Side-chain changes in a minibinder against an actinomycete polyketide cyclase family protein

The starting design was a helical minibinder that rested its first and third helices against a polyketide cyclase / dehydrase and lipid transport protein from Actinomycetes, or possibly one domain of it. Binding was never measured, and all structures and outcomes here came from computational prediction.

Target sequence: MAKSYASAVVAATAERVWQVVRDFNGLPGWHPAIASSVIEDNRPSAEVGCVRYLTMRDGGSVRERLTVLDDLDKSYTYEMLEGPFPVRGYLATVRVFAITETDQAFVEWYAHYDAEGADEPDLDKTFSAGVFATGLTGLSRSMNG

Starting binder sequence: QSVEEEYLKNLANILFRHYPKFEEEKKKFRKEFDKLLDKEEYKKAYELMMKVKKKIKELEKKQ

Co-folded model of the target and the binder:
């Protein structure tokens, strides 16, 4: 079982950030590596069980199912159904916390997955830096631009 | 861009580590892949990667 993780402070309130990130279909609006997103079967994007079909700017595609949406905790969890990565049991979470001192947001993005041990360092770099950190930088820019 | 290039290089490393016996195919892939990255043709580089992986996987089954 491997884990990949990134976090960032976003100069916006946790509620404002949550309203952006909770839109499961909204990733292209703030994640610079994502070209498009479509919710399969015309399902609502906040409906647990819906699947987003993502196209990355490099042309790769990923299908991900929303498994938990928790507005009280400001978190959602999803699983990867298909993608180019040699992983199994990929389960990821985006979580937003209020920083009460500054009224800013602390955002975590992480995943757990099974992979060959030899692949784990490169997969961790791919997910933590290439996907999560890149996305959180884009989120911060979208909230302040 | 450097983010896309680094991502693609890293994914290629991951995918082709599992096929140690196909050095000729991997060398041919890397040569063309690097040319596409130098031209910033990232979609083509990704497509090449997936095509070559499929070919190597099929060749492995014949062995």
């Amino acid at each position: 079982m491997a884990k990949s993780y990134a976090s960032a402070v976003v100069a916006a309130t946790a509620e404002r950030v949550w309203q952006v990130v909770r839109d499961f279909n909204g990733l292209p609006g703030w994640h610079p590596a994502i070209a498009s997103s479509v919710i399969e079967d015309n399902r609502p994007s906040a409906e647990v069980g819906c699947v987003r079909y993502l196209t990355m700017r490099d042309g790769g595609s990923v299908r991900e199912r929303l498994t938990v949406l928790d507005d009280l905790d400001k978190s959602y969890t999803y699983e990867m159904l298909e993608g180019p990565f040699p992983v199994r049991g990929y389960l990821a979470t985006v979580r937003v916390f209020a920083i009460t001192e500054t009224d800013q947001a602390f955002v975590e993005w992480y995943a757990h997955y099974d992979a060959e041990g030899a692949d784990e360092p490169d997969l961790d770099k791919t997910f933590s830096a290439g996907v999560f950190a890149t996305g959180l930088t884009g989120l911060s820019r979208s909230m302040n631009g | 861009q450097s983010v896309e290039e680094e991502y693609l290089k890293n994914l290629a490393n991951i995918l082709f580590r599992h096929y140690p016996k196909f050095e000729e195919e991997k060398k041919k892939f890397r040569k063309e892949f690097d040319k596409l990255l130098d031209k910033e043709e990232y979609k083509k580089a990704y497509e090449l990667m997936m095509k070559v992986k499929k070919k190597i996987k099929e060749l492995e089954k014949k062995q």

On binder helix 1, Y7, L11 and I14 covered a largely nonpolar target surface that included M56, P84, F85, P86 and L123. Binder R17 and H18 met the target's acidic helix around D119 and D122. Binder L8 and K43 lay against target D58, and Y46, on helix 3, against target G59, G60 and P84.

Round 1 tried L15D, which was disfavored by the calculation. The leucine had only grazed target P84 and P86, and with aspartate the binder could not be placed reliably. A negative charge may be costly beside these nonpolar rings.

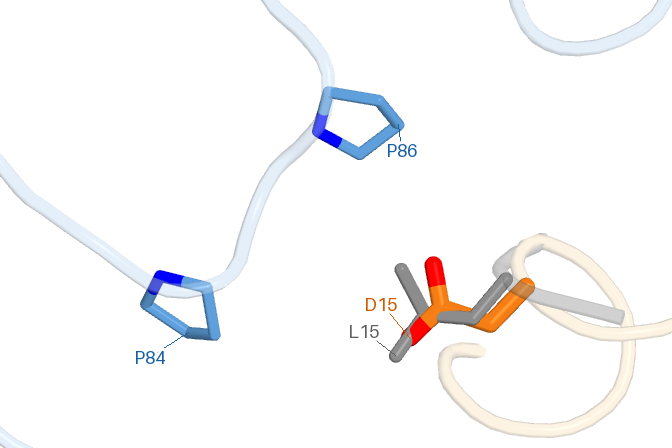
L15D overlaid on the earlier pose near target P84 and P86, with the old side chain gray, the new one orange and target residues blue. In every panel, a dashed line is a polar contact in that particular model; the text counts only contacts that most of the models share.

In round 2, R17L underperformed in silico. The arginine had formed salt bridges with target D119 and D122 and a hydrogen bond to the backbone of A118. Leucine can do neither, which probably explains why the variant's pose was uncertain.

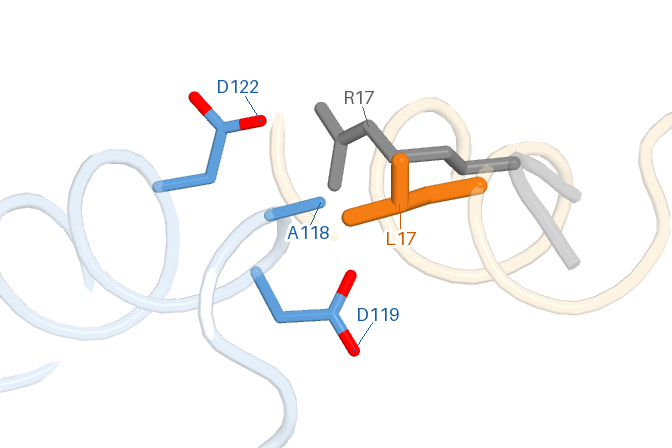
R17L overlaid on the earlier pose, with target A118, D119 and D122.

H18L, in round 3, reduced predicted binding. The histidine had touched target E116 and hydrogen-bonded to D119. Leucine gave no dependable pose, suggesting that this acidic patch needed a polar partner.

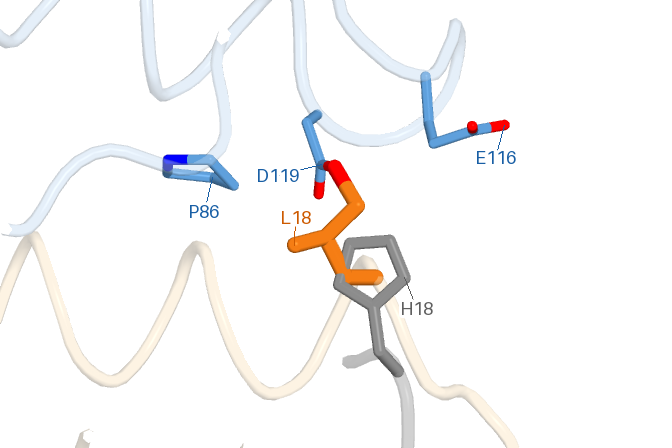
H18L with target P86, E116 and D119.

Round 4 made L15H, which came out far ahead in the prediction. Where leucine had made only glancing contact, histidine hydrogen-bonded to the backbone of target P84. Its ring can donate to a carbonyl, as leucine and charged aspartate cannot, and that plausibly accounted for the gain. This variant became the current lead.

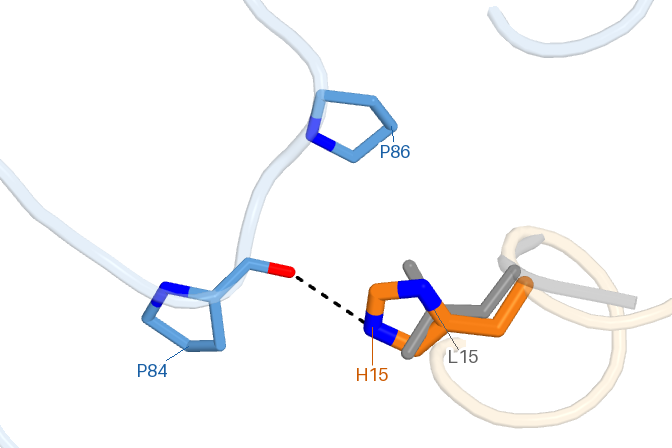
L15H with target P84 and P86.

Round 5 combined V3I, L8Q, N10H and K43D, and was predicted to be strongly deleterious. No reliable complex emerged. Binder L8 had rested against target D58, while the other replaced residues touched the target only lightly. An aspartate at 43 might be repelled by D58, but no single change could be blamed.

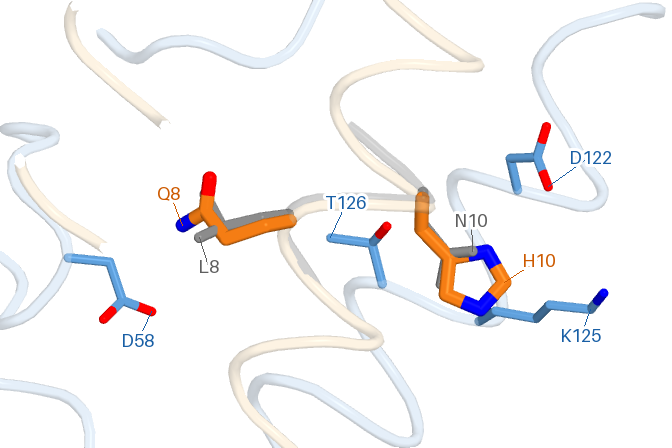
N10H and L8Q overlaid on the earlier pose, with target D58, D122, K125 and T126.

With L8A, R17E, K43M and Y46F in round 6, predicted binding was greatly reduced. The pose again became uncertain. Glutamate at 17 would face the target's D119 and D122 with a like charge, making it a reasonable suspect. However, the set also trimmed the side chain against target D58 and removed the tyrosine hydroxyl near the G59 and G60 turn.

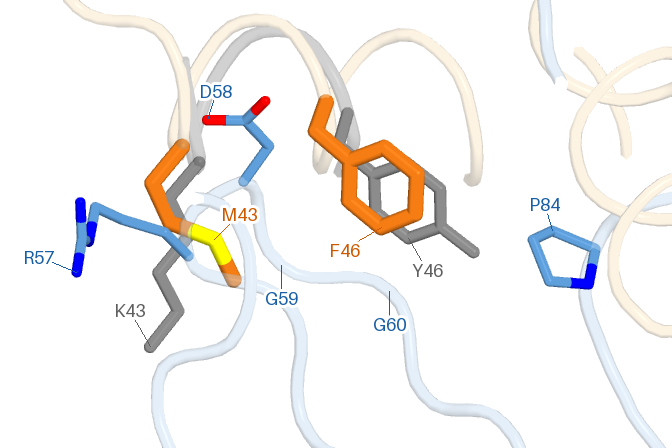
Y46F and K43M overlaid on the earlier pose, with target R57, D58, G59, G60 and P84.

Round 7 brought together Y7N, H15L, K43L and Y46R, which the calculation strongly disfavored. The binder had no convincing placement. It had given up the histidine's hydrogen bond, the ring at 7 that covered target M56, F85 and T126, and the ring at 46 beside target P84. Their separate costs were unknown.

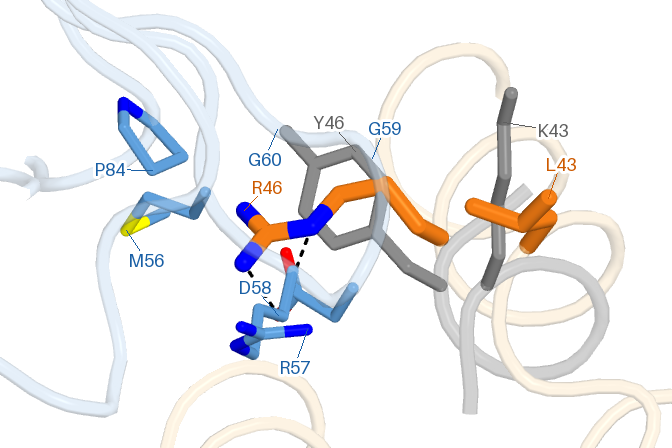
Y46R and K43L with target M56, R57, D58, G59, G60 and P84.

In round 8, Y7L, N10G, H15L and F22N together outperformed the current lead in silico. Binder L7 touched target G130 in place of the tyrosine's partners, G10 brushed target F85 and T126, and neither L15 nor N22 held a lasting contact. Elsewhere, binder V3 gained target A33, I14 gained F85, and K53 hydrogen-bonded to the P84 backbone, as H15 had before. Smaller side chains at 7 and 10 may have let the helices settle differently, although no change was tested alone in this setting. All four were carried forward.

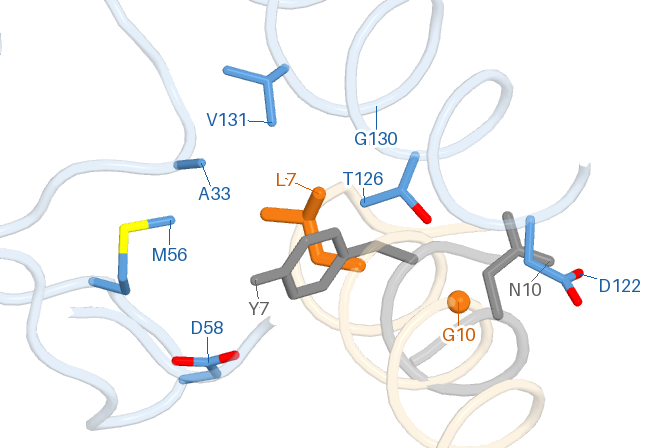
Y7L and N10G with target A33, M56, D58, D122, T126, G130 and V131.

I14N fell far behind in the prediction in round 9. Isoleucine had sat among target F85, P86, D119, D122 and L123, and asparagine left the pose unresolved. A polar amide was probably a poor filler for a site lined partly by nonpolar side chains.

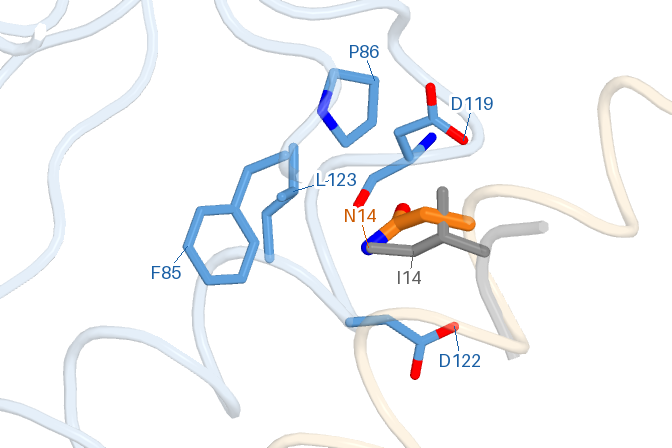
I14N with target F85, P86, D119, D122 and L123.

Round 10 tested Y42F, predicted to be neutral. Either ring lay against target D58, so the hydroxyl appeared to add little. The current lead kept its tyrosine.

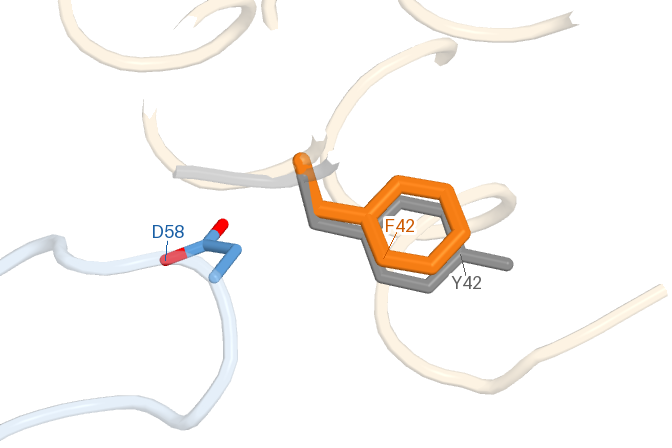
Y42F with target D58.

Y19W, in round 11, improved predicted binding. Neither residue at this binder loop position kept a consistent contact with the target, though binder K53 now also leaned against target P84. The larger ring may have acted through the binder's own structure, but the contacts did not establish a cause. The current lead took on W19.

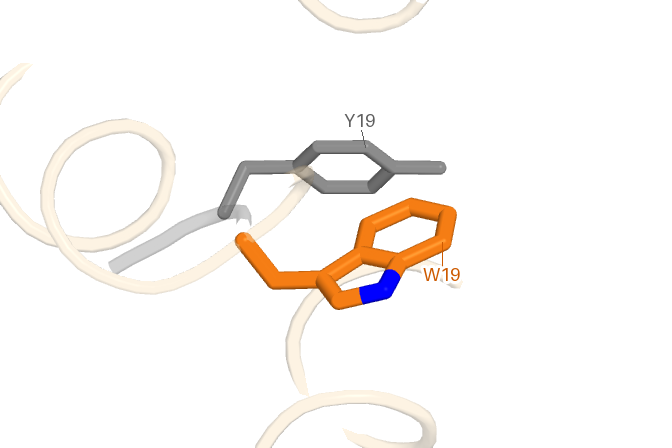
Y19W, with no target residue near enough to be drawn.

In round 12, V3F was predicted to be deleterious. Phenylalanine touched the same target residues as valine, P32, A33 and T134, so the extra bulk found no new partner. The contacts did not otherwise explain the decline.

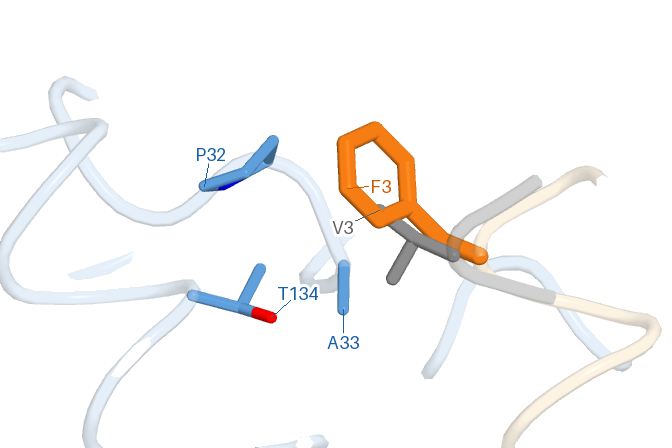
V3F with target P32, A33 and T134.

Round 13 made L7M, which underperformed by a wide margin in silico. Methionine reached target T126 and V131 as well as G130, and binder H18 gained target P86. Meanwhile, binder V3 lost target P32 and K53 stopped leaning on P84. The longer side chain may have shifted the binder away from its earlier fit.

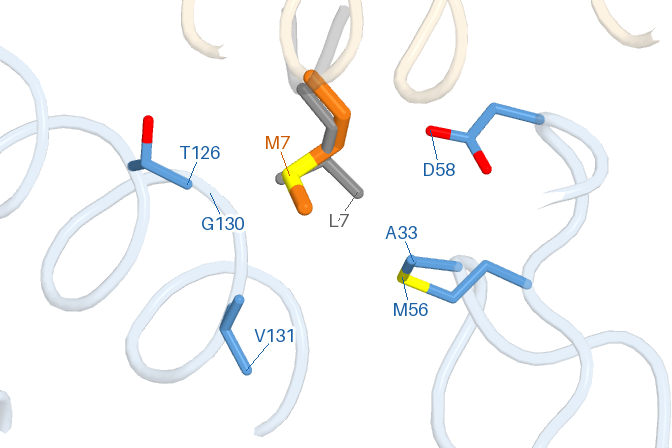
L7M with target A33, M56, D58, T126, G130 and V131.

N13K came out behind in the prediction in round 14. Asparagine had only skimmed target D122, whereas lysine formed a salt bridge with it. Binder H18 gained target P86, but M50 and K53 no longer rested against P84. The new charge pair may have come at the expense of helix 3's fit.

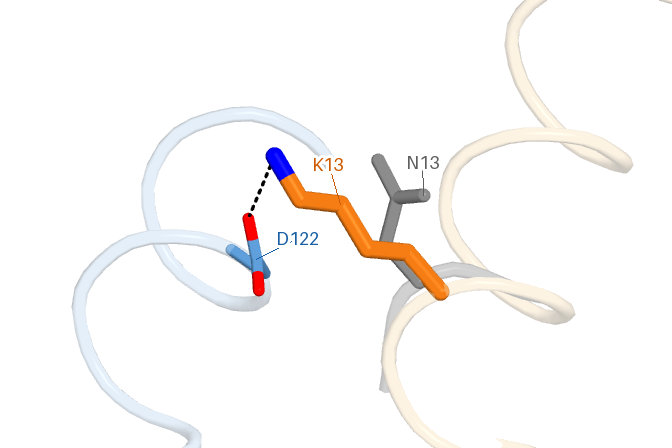
N13K with target D122.

Round 15 combined L8I, G10A, L15V and R17E, and predicted binding dropped sharply. No trustworthy pose was found. The first three changes modestly reshaped side chains near target D58, T126 and P86, while R17E reversed the charge facing D119 and D122. Repulsion there was plausible, though R17E was never tested alone.

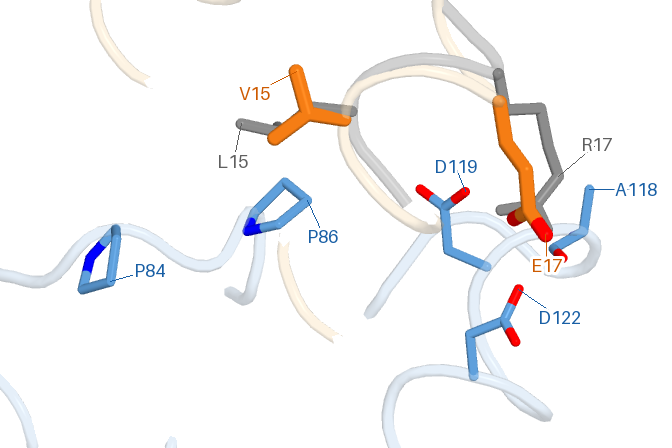
R17E and L15V overlaid on the earlier pose, with target P84, P86, A118, D119 and D122.

In round 16, H18P was heavily disfavored by the calculation. Proline lost the hydrogen bond to target D119 and made no lasting contact of its own. Binder I14 also lost target F85, and K53 lost its backbone hydrogen bond to G83 and its contact with P84. Proline may additionally have distorted the end of helix 1.

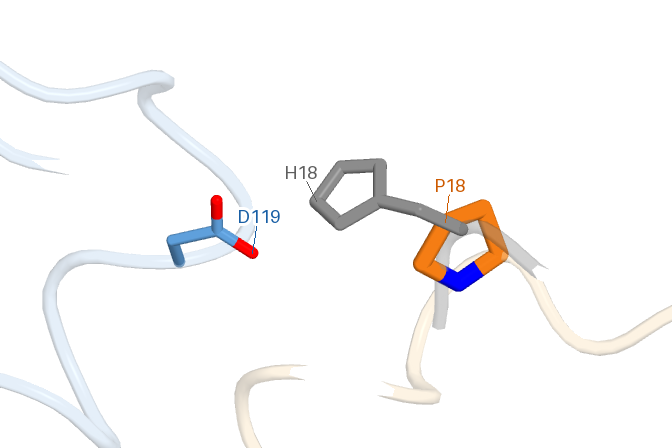
H18P with target D119.

N13S, in round 17, reduced predicted binding. Serine hydrogen-bonded to target D122, yet binder M50 and K53 again came away from P84. As with lysine, engaging D122 more closely from this position seemed to compromise contacts elsewhere.

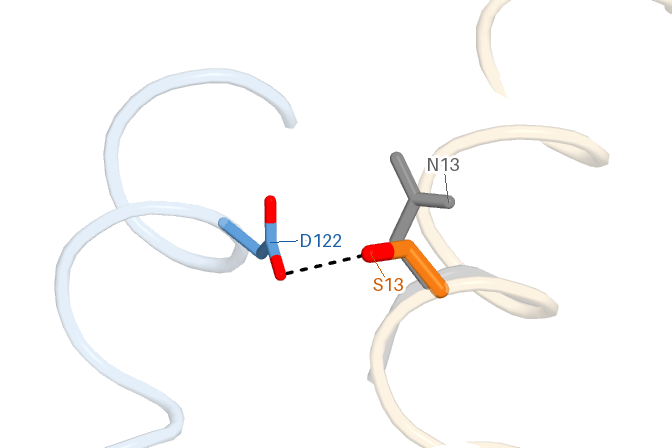
N13S with target D122.

Round 18 tried H18N, which was predicted to be highly deleterious. Asparagine kept a hydrogen bond to target D119 but did not nestle against it as the ring had, and binder I14 lost target F85. Taken with leucine and proline, this suggested that histidine's shape mattered along with its polarity.

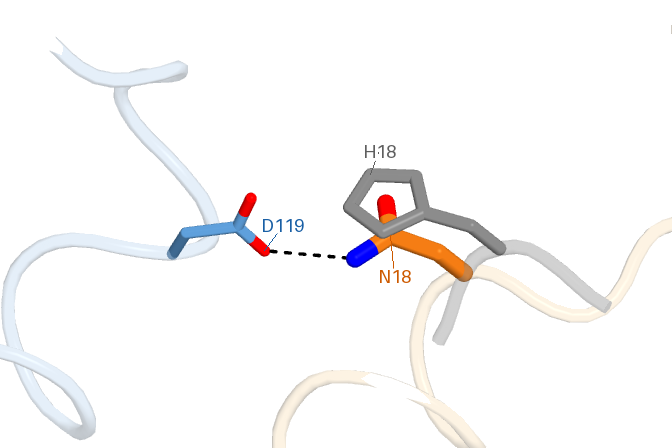
H18N with target D119.

The best design overall came from round 11 and was far ahead of the start in the prediction, with a confidently modelled interface. It carried Y7L, N10G, Y19W and F22N, with position 15 back at leucine.

Final binder sequence: QSVEEELLKGLANILFRHWPKNEEEKKKFRKEFDKLLDKEEYKKAYELMMKVKKKIKELEKKQ

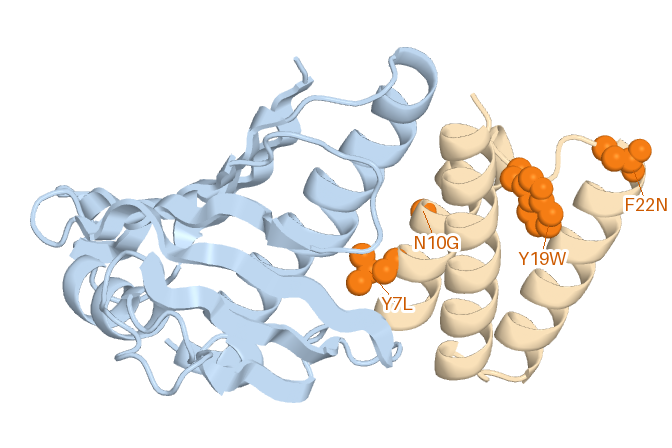
The final complex, with the target pale blue, the binder pale orange and side chains that differ from the start as orange spheres.

The predictions favored a binder that covered the target's P84 to P86 loop with nonpolar side chains, notably I14, accompanied by L11, Y46 and M50. Both improved arrangements offered a hydrogen bond donor to the target backbone at G83 or P84, from binder H15 or K53. Against the acidic helix, they favored arginine at binder position 17 and histidine at 18. Valine at 3 and leucine at 7 were preferred to phenylalanine and methionine, respectively. Tryptophan was favored at 19, away from the interface, and either tyrosine or phenylalanine served at 42.

The predictions argued against a polar residue at binder position 14, aspartate at 15, losing the positive charge at 17, and replacing the ring at 18. They also disfavored new bonds from position 13 to target D122, which coincided with lost contact at P84.